# Mutating a minibinder against adenosylcobinamide kinase

The target was adenosylcobinamide kinase from Sediminispirochaeta, possibly a single domain of the protein.

Target sequence: MGHLTLVLGGTKSGKTGWAQKRAAEREKQTGKTILYLATAQGLDPGMEERIRHHRASRPDSWITVEEPYFVADVLDEAARDKGAVILDCLTLLATNIILMKGEAPDPKEAQKAVLAEVEAIISASRRIEPELIIVSNYVEAGLVSPTPLGGMFQDIAGLSHQLIARHADEVVYMIAGIANTLKGQRQ

Starting binder: MKLYVRVYNDDVEAVSEDIKDYVEVLGIVDGELDVKASIKDALKVLHLLKKLEQEDKDFEFEYEFR

Backbone model:
Amino acid sequence: MGHLTLVLGGTKSGKTGWAQKRAAEREKQTGKTILYLATAQGLDPGMEERIRHHRASRPDSWITVEEPYFVADVLDEAARDKGAVILDCLTLLATNIILMKGEAPDPKEAQKAVLAEVEAIISASRRIEPELIIVSNYVEAGLVSPTPLGGMFQDIAGLSHQLIARHADEVVYMIAGIANTLKGQRQ
Amino acid sequence: MKLYVRVYNDDVEAVSEDIKDYVEVLGIVDGELDVKASIKDALKVLHLLKKLEQEDKDFEFEYEFR
């Protein structure tokens, strides 16, 4: 109850599929639907028209909420009656918060803002009953960025992952579609 | 600002066409798009691509600030 899971991986690692499979197990166990909490938001009508009409891999019955900034508030408001929550994804949440401050944000202010929301998410995960599954891209292991913004993004993502991992019940690293448990045991 | 986007499991040329009204596509090399845009338009593109990834099991991308 109140289980916090971090799923890390690169692109094409299988991390999203793993998170969806875990959530489907929680749906079956609880009989309650899943909250898919997306940090991407479609606000531009032209952009909405360009979204391809493909079937998502997740069930249509799952509830989608789009919130690019204040994720902890959504957890407090919408998660109580759910079997699990998928946060997709933390990396874009960090990007949203950093870029809200401009192209050359002060590194300490950007870090403070992102980590404040991450701390709020962790606290909310302990107030709600369903498992929170955080999906994130392991961007801090990439090539050294040639720009201050890129370096700041990698640093803040890494610090966010460390903070979540310290409080998480389970940490999974996806490599080539294979789940590697770095912390905890599957519940 | 400059945004580098790598597209997996899709035609990078199609992605370039989808975003060119929002951003300046400087070049396409090996599935990677070099994009120049305002912060506002860069965020729009990132949100568009993420929504495509979330709605199409065969579409994946990654991005870097270079």

All structures and binding outcomes here were computed, with no affinity measurements behind them.

## Round 1: Q54L

Predicted affinity increased with Q54L, in the binder's second helix. The glutamine had rested against target Y36 and hydrogen bonded to the backbone of target D88. Leucine gave up that bond but kept the Y36 contact, along with a main-chain hydrogen bond to target R58. A nonpolar side chain may suit the aromatic ring better, though there were shifts elsewhere too: binder K57 gained a backbone bond to target R55, and binder M1 left target E103. This design became the template.

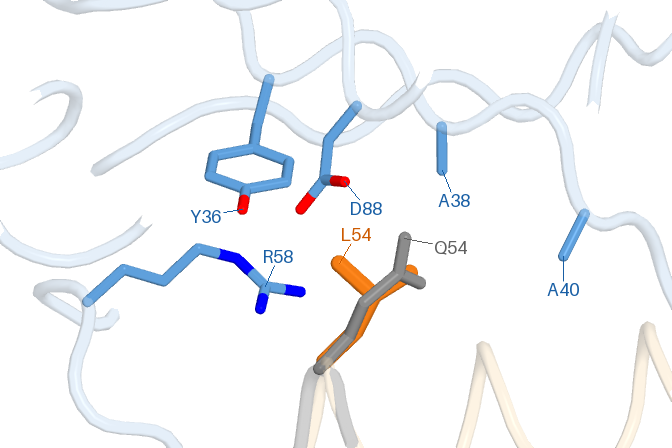
Q54L beside target Y36, R58 and D88, with the old side chain in gray, the new one in orange and target residues in blue. These views use one predicted model apiece and draw its polar contacts as dashes; the text counts only contacts that most of the models share.

## Round 2: L3K

L3K, in the first strand, scored far below the template. The leucine had no consistent contact with the target, yet the lysine variant could not be placed with confidence. Lost contacts cannot explain that. The leucine may support the binder's own fold, a job that a charged side chain would do poorly.

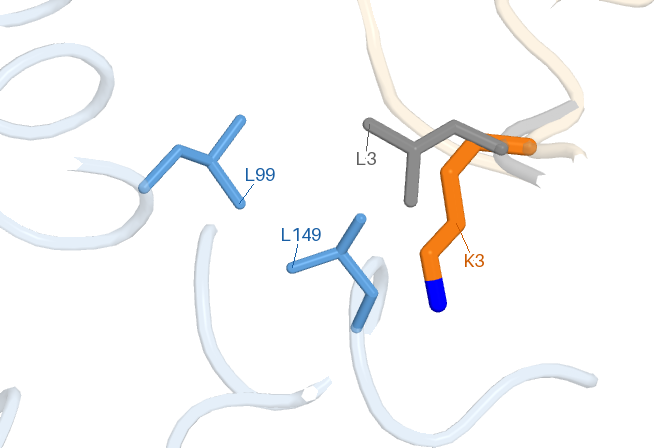
L3K with target L99 and L149.

## Round 3: H47R

With H47R, predicted affinity fell steeply. From the second helix, the histidine had nestled against target A40, P68 and L92 while hydrogen bonding to N96 and the backbone of Q41. The arginine variant had no reliable binding mode. Arginine can donate hydrogen bonds too, but it is longer and carries a full charge, so it probably could not match a compact ring in this partly nonpolar site.

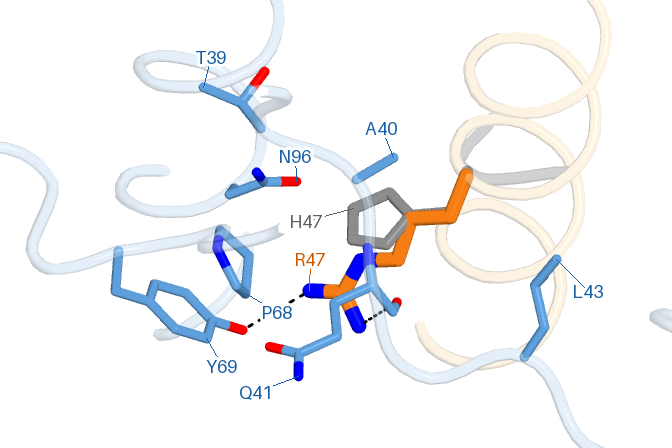
H47R among target A40, Q41, P68 and N96.

## Round 4: L48P + F65M

Predicted binding was greatly reduced by L48P + F65M. Binder L48, in the second helix, had touched target L43 and M47, while binder F65, in the fourth strand, had covered target T95, L99, G150 and F153. No trustworthy complex emerged for the variant. Proline tends to break helices, and methionine lacks phenylalanine's flat face, so either mutation or both could have been responsible.

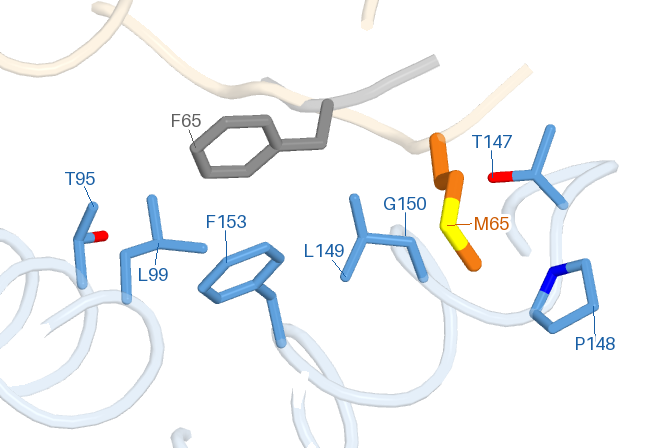
F65M near target T95, L99, G150 and F153, with the variant laid onto the earlier design's pose.

## Round 5: Y22F

Y22F, in a binder loop, lowered predicted affinity. Both rings lay against target M47, so removing the hydroxyl left the local contact intact. Farther away, binder L48 reached target I51, and binder K57 lost its backbone bond to target R55. These changes offer no clear explanation, but the template kept its tyrosine.

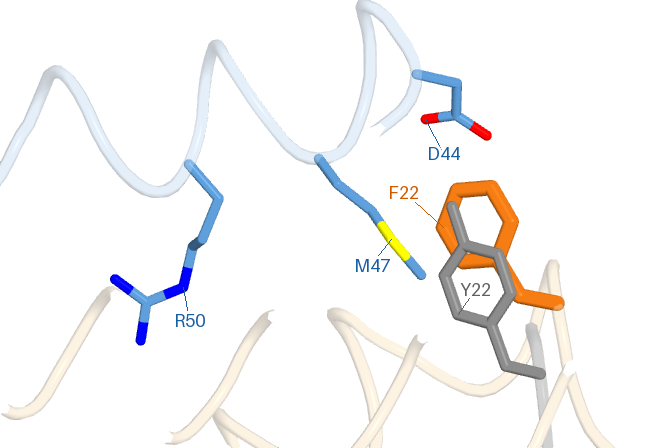
Y22F alongside target D44, M47 and R50.

## Round 6: E60Q

Predicted binding was essentially unchanged by E60Q, in the fourth strand. The glutamate had formed a salt bridge with target K12. Glutamine stayed against that lysine and hydrogen bonded to its backbone instead, while binder F65 gained a main-chain bond to target T147. A neutral polar group apparently served about as well as a charge here. The mutation was not carried forward.

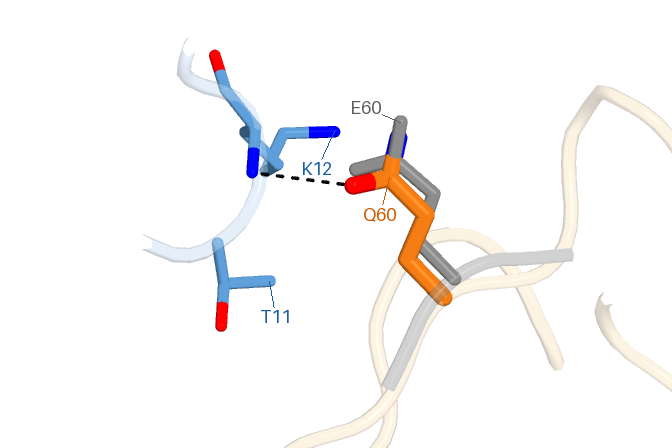
E60Q next to target T11 and K12.

## Round 7: F65H

A large decrease in predicted affinity followed F65H. Phenylalanine had occupied the mostly nonpolar patch around target T95, L99, G150 and F153, and with histidine the binder's placement became uncertain. Histidine is also aromatic, but smaller and much more polar. Because this mutation came alone, it suggested that the patch needs a sizeable hydrophobic side chain, and that a ring is not enough.

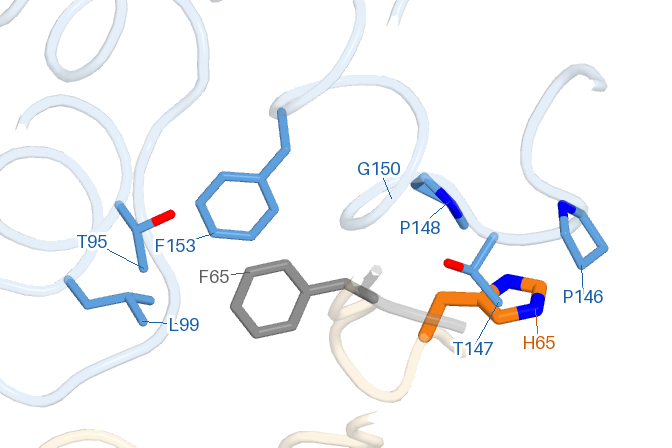
F65H facing target T95, L99, G150 and F153, with the variant superimposed on the earlier design's pose.

## Round 8: L3Y

The L3Y variant scored well below the template. Tyrosine reached target L149, where leucine had made no lasting contact, and binder L48 picked up target I51. The added contacts do not account for the drop. Since both lysine and tyrosine fared badly, this strand position may need leucine's size and nonpolar shape to keep the binder properly packed.

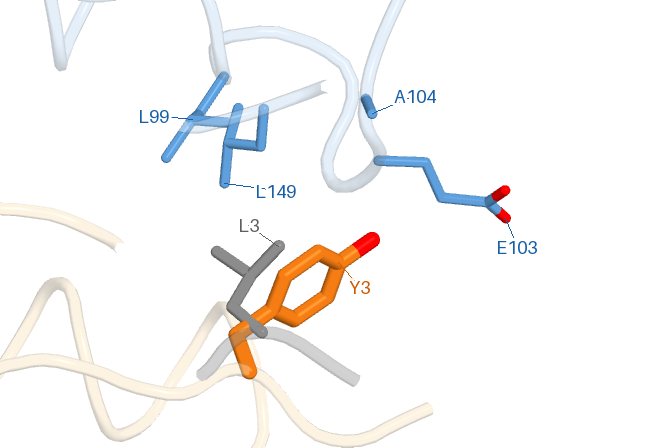
L3Y with target L99, E103, A104 and L149.

## Round 9: Y8H + K44H

Predicted affinity fell with Y8H + K44H. In the first strand, Y8 had only grazed target T11, whereas histidine settled against T11 and K12 and made a backbone hydrogen bond to K12. In the second helix, K44 had leaned on target M47, but its replacement merely brushed target D44. Binder Y22 also lost M47, although binder D18 moved onto it. Rearranged packing around that methionine may have outweighed the gains at position 8, but neither mutation was tested alone.

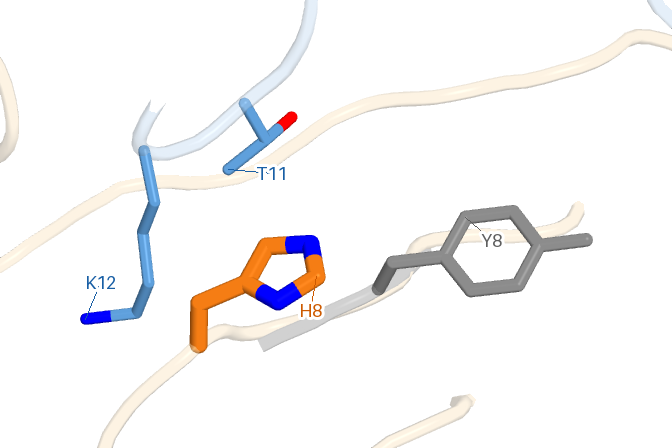
Y8H by target T11 and K12, with the old binder laid onto the new pose.

## Round 10: D18Q + L48Y

D18Q + L48Y improved predicted binding. In the first helix, glutamine kept the aspartate's packing and backbone hydrogen bond with target R50 and added a side-chain bond to it. In the second helix, tyrosine lay across target M47 and I51, where leucine had touched L43 and M47.

The neighbors adjusted as well: binder K44 formed a salt bridge with target D44, binder Y22 packed against that same aspartate, and binder H47 reached target L43. A broad ring plausibly suits the methionine and isoleucine surface, but the credit belongs to the pair. Both mutations joined Q54L in the new template.

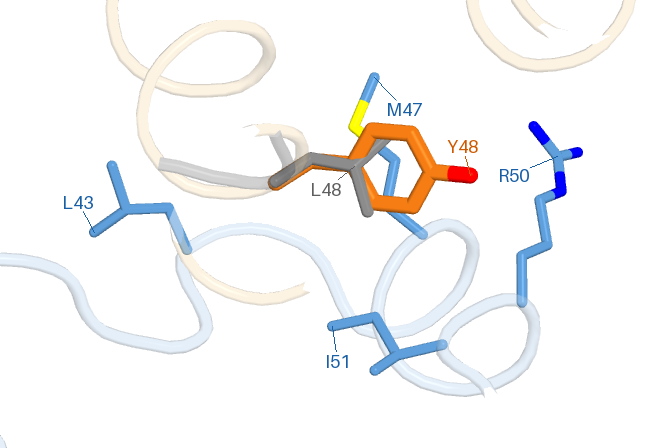
L48Y against target L43, M47, R50 and I51.

## Round 11: L43D + E62K

Predicted affinity dropped sharply for L43D + E62K. Binder L43, in the second helix, had packed against target L99, and binder E62, in the fourth strand, had hydrogen bonded to target T11. The variant yielded no dependable pose. Aspartate put a charge beside a hydrophobic residue, while lysine replaced a hydrogen bond acceptor with a positive group near target K12. Both are plausible liabilities, and this round could not separate them.

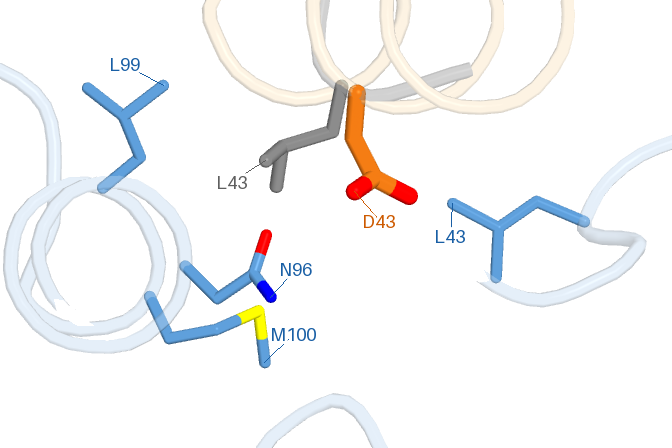
L43D near target N96, L99 and M100, with the variant overlaid on the earlier design's pose.

## Round 12: K50Q + E55M

K50Q + E55M, both in the second helix, scored far below the template. Glutamine retained the lysine's packing on target A40 and L92 but lost its salt bridge to D88. Methionine lost the glutamate's salt bridge to target R58 and its hydrogen bond to H53, lying instead against I51, H54 and A56. The backbone bonds also shifted, from target R55 and A56 to S57. Removing complementary charges probably cost more than the new packing returned, though each mutation's share is unknown.

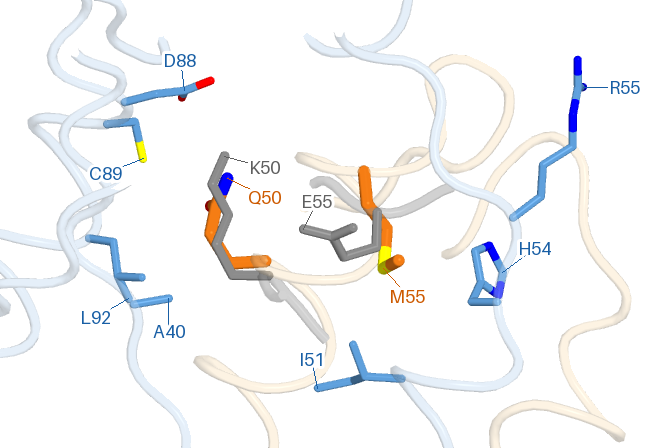
E55M and K50Q with target A40, I51, H54, D88 and L92.

## Round 13: E55D

E55D left predicted affinity about level. The shorter acid no longer reached target H53, but it preserved the R58 salt bridge, the I51 packing and the backbone bonds to R55 and A56. Elsewhere, binder L3 gained target L99 and L149, while binder Y8 slipped off T11 and K12. The H53 contact thus looked dispensable, at least with the negative charge in place. The template retained E55.

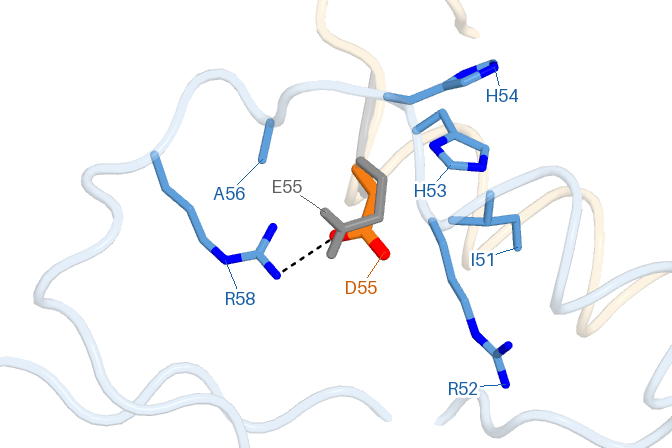
E55D among target I51, H53, A56 and R58.

## Round 14: K57L

Predicted binding was much reduced by K57L, in the loop after the second helix. Lysine had touched target S57 and paired its backbone with that of target R55, whereas leucine made no persistent contact. Binder Q18, K51 and E55 also lost interactions with target R50, E66 and H53, respectively. Leucine has the same backbone groups, so the missing bond suggests that the loop shifted, perhaps because a hydrophobic side chain was ill suited to these polar surroundings.

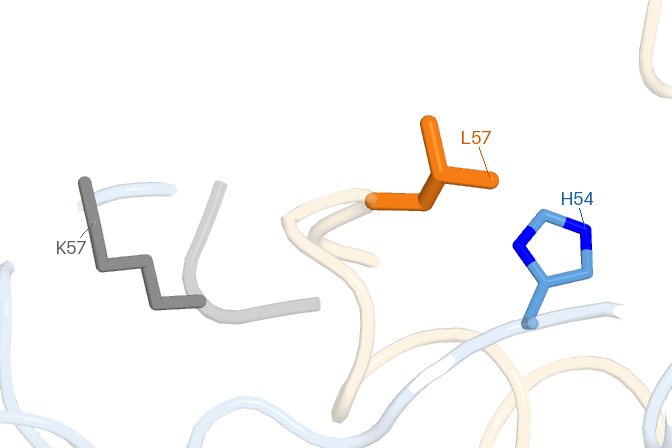
K57L near target H54, with the old binder superimposed on the new pose.

## Round 15: L52R

Predicted affinity held roughly steady with L52R. Leucine and arginine alike only skimmed target I51 from the second helix, which probably explains why so different a side chain was tolerated. Binder Q18 lost its side-chain bond to target R50, as it had with E55D, so that bond did not seem essential. The template stayed as it was.

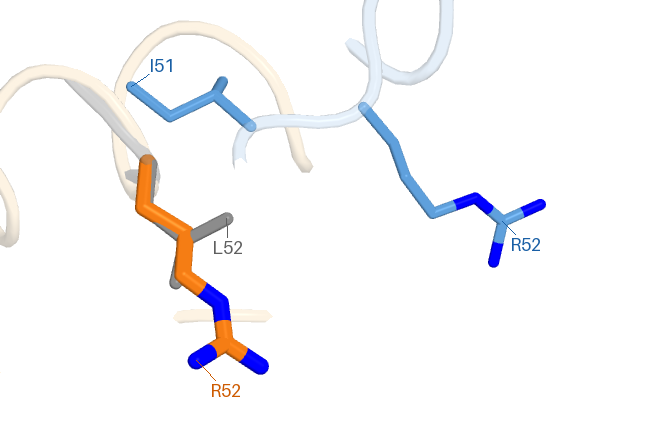
L52R beside target I51 and R52.

## What this target wants from a binder

The best design came from round 10 and carried D18Q + L48Y + Q54L. It scored above the starting binder, and its interface was predicted with confidence.

Final binder: MKLYVRVYNDDVEAVSEQIKDYVEVLGIVDGELDVKASIKDALKVLHYLKKLELEDKDFEFEYEFR

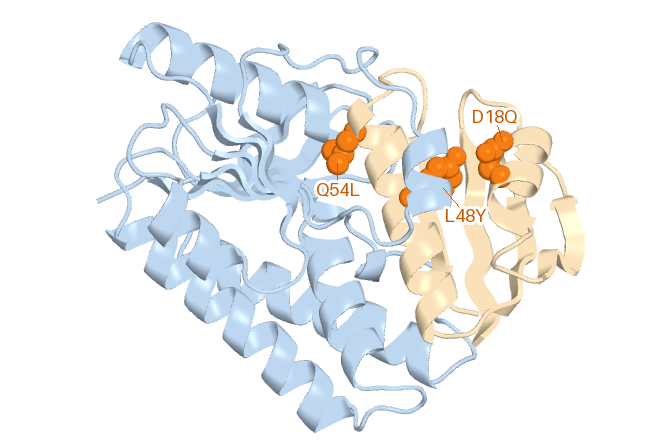
The whole final complex, with the target in pale blue, the binder in pale orange and side chains that differ from the start as orange spheres.

The predictions favor an interface built on the binder's second helix and fourth strand. The clearest preferences were for H47, a compact ring bonding to target Q41 and N96, and F65, a hydrophobic ring on the patch around target L99 and F153. Binder I39, L43 and Y63 also covered that patch. Leucine was favored over glutamine at binder position 54, beside target Y36, and tyrosine over phenylalanine at position 22. Binder Y48, over target M47 and I51, was favored together with Q18 at target R50.

Around these, the modelled interface paired complementary charges: binder K44 with target D44, K50 with D88, K51 with E48 and E66, and an acid of either length at position 55 with R58. Support for them came from contacts and paired mutations, so their individual worth remains uncertain. Binder positions 52 and 60 each tolerated a change of charge.

The predictions argue against arginine at binder position 47, histidine at 65, leucine at 57, and lysine or tyrosine at 3, even though L3 made no steady contact with the target. On the weaker evidence of paired mutations, they also discourage proline in the second helix, an acid facing target L99, and stripping the charges that meet target D88 and R58.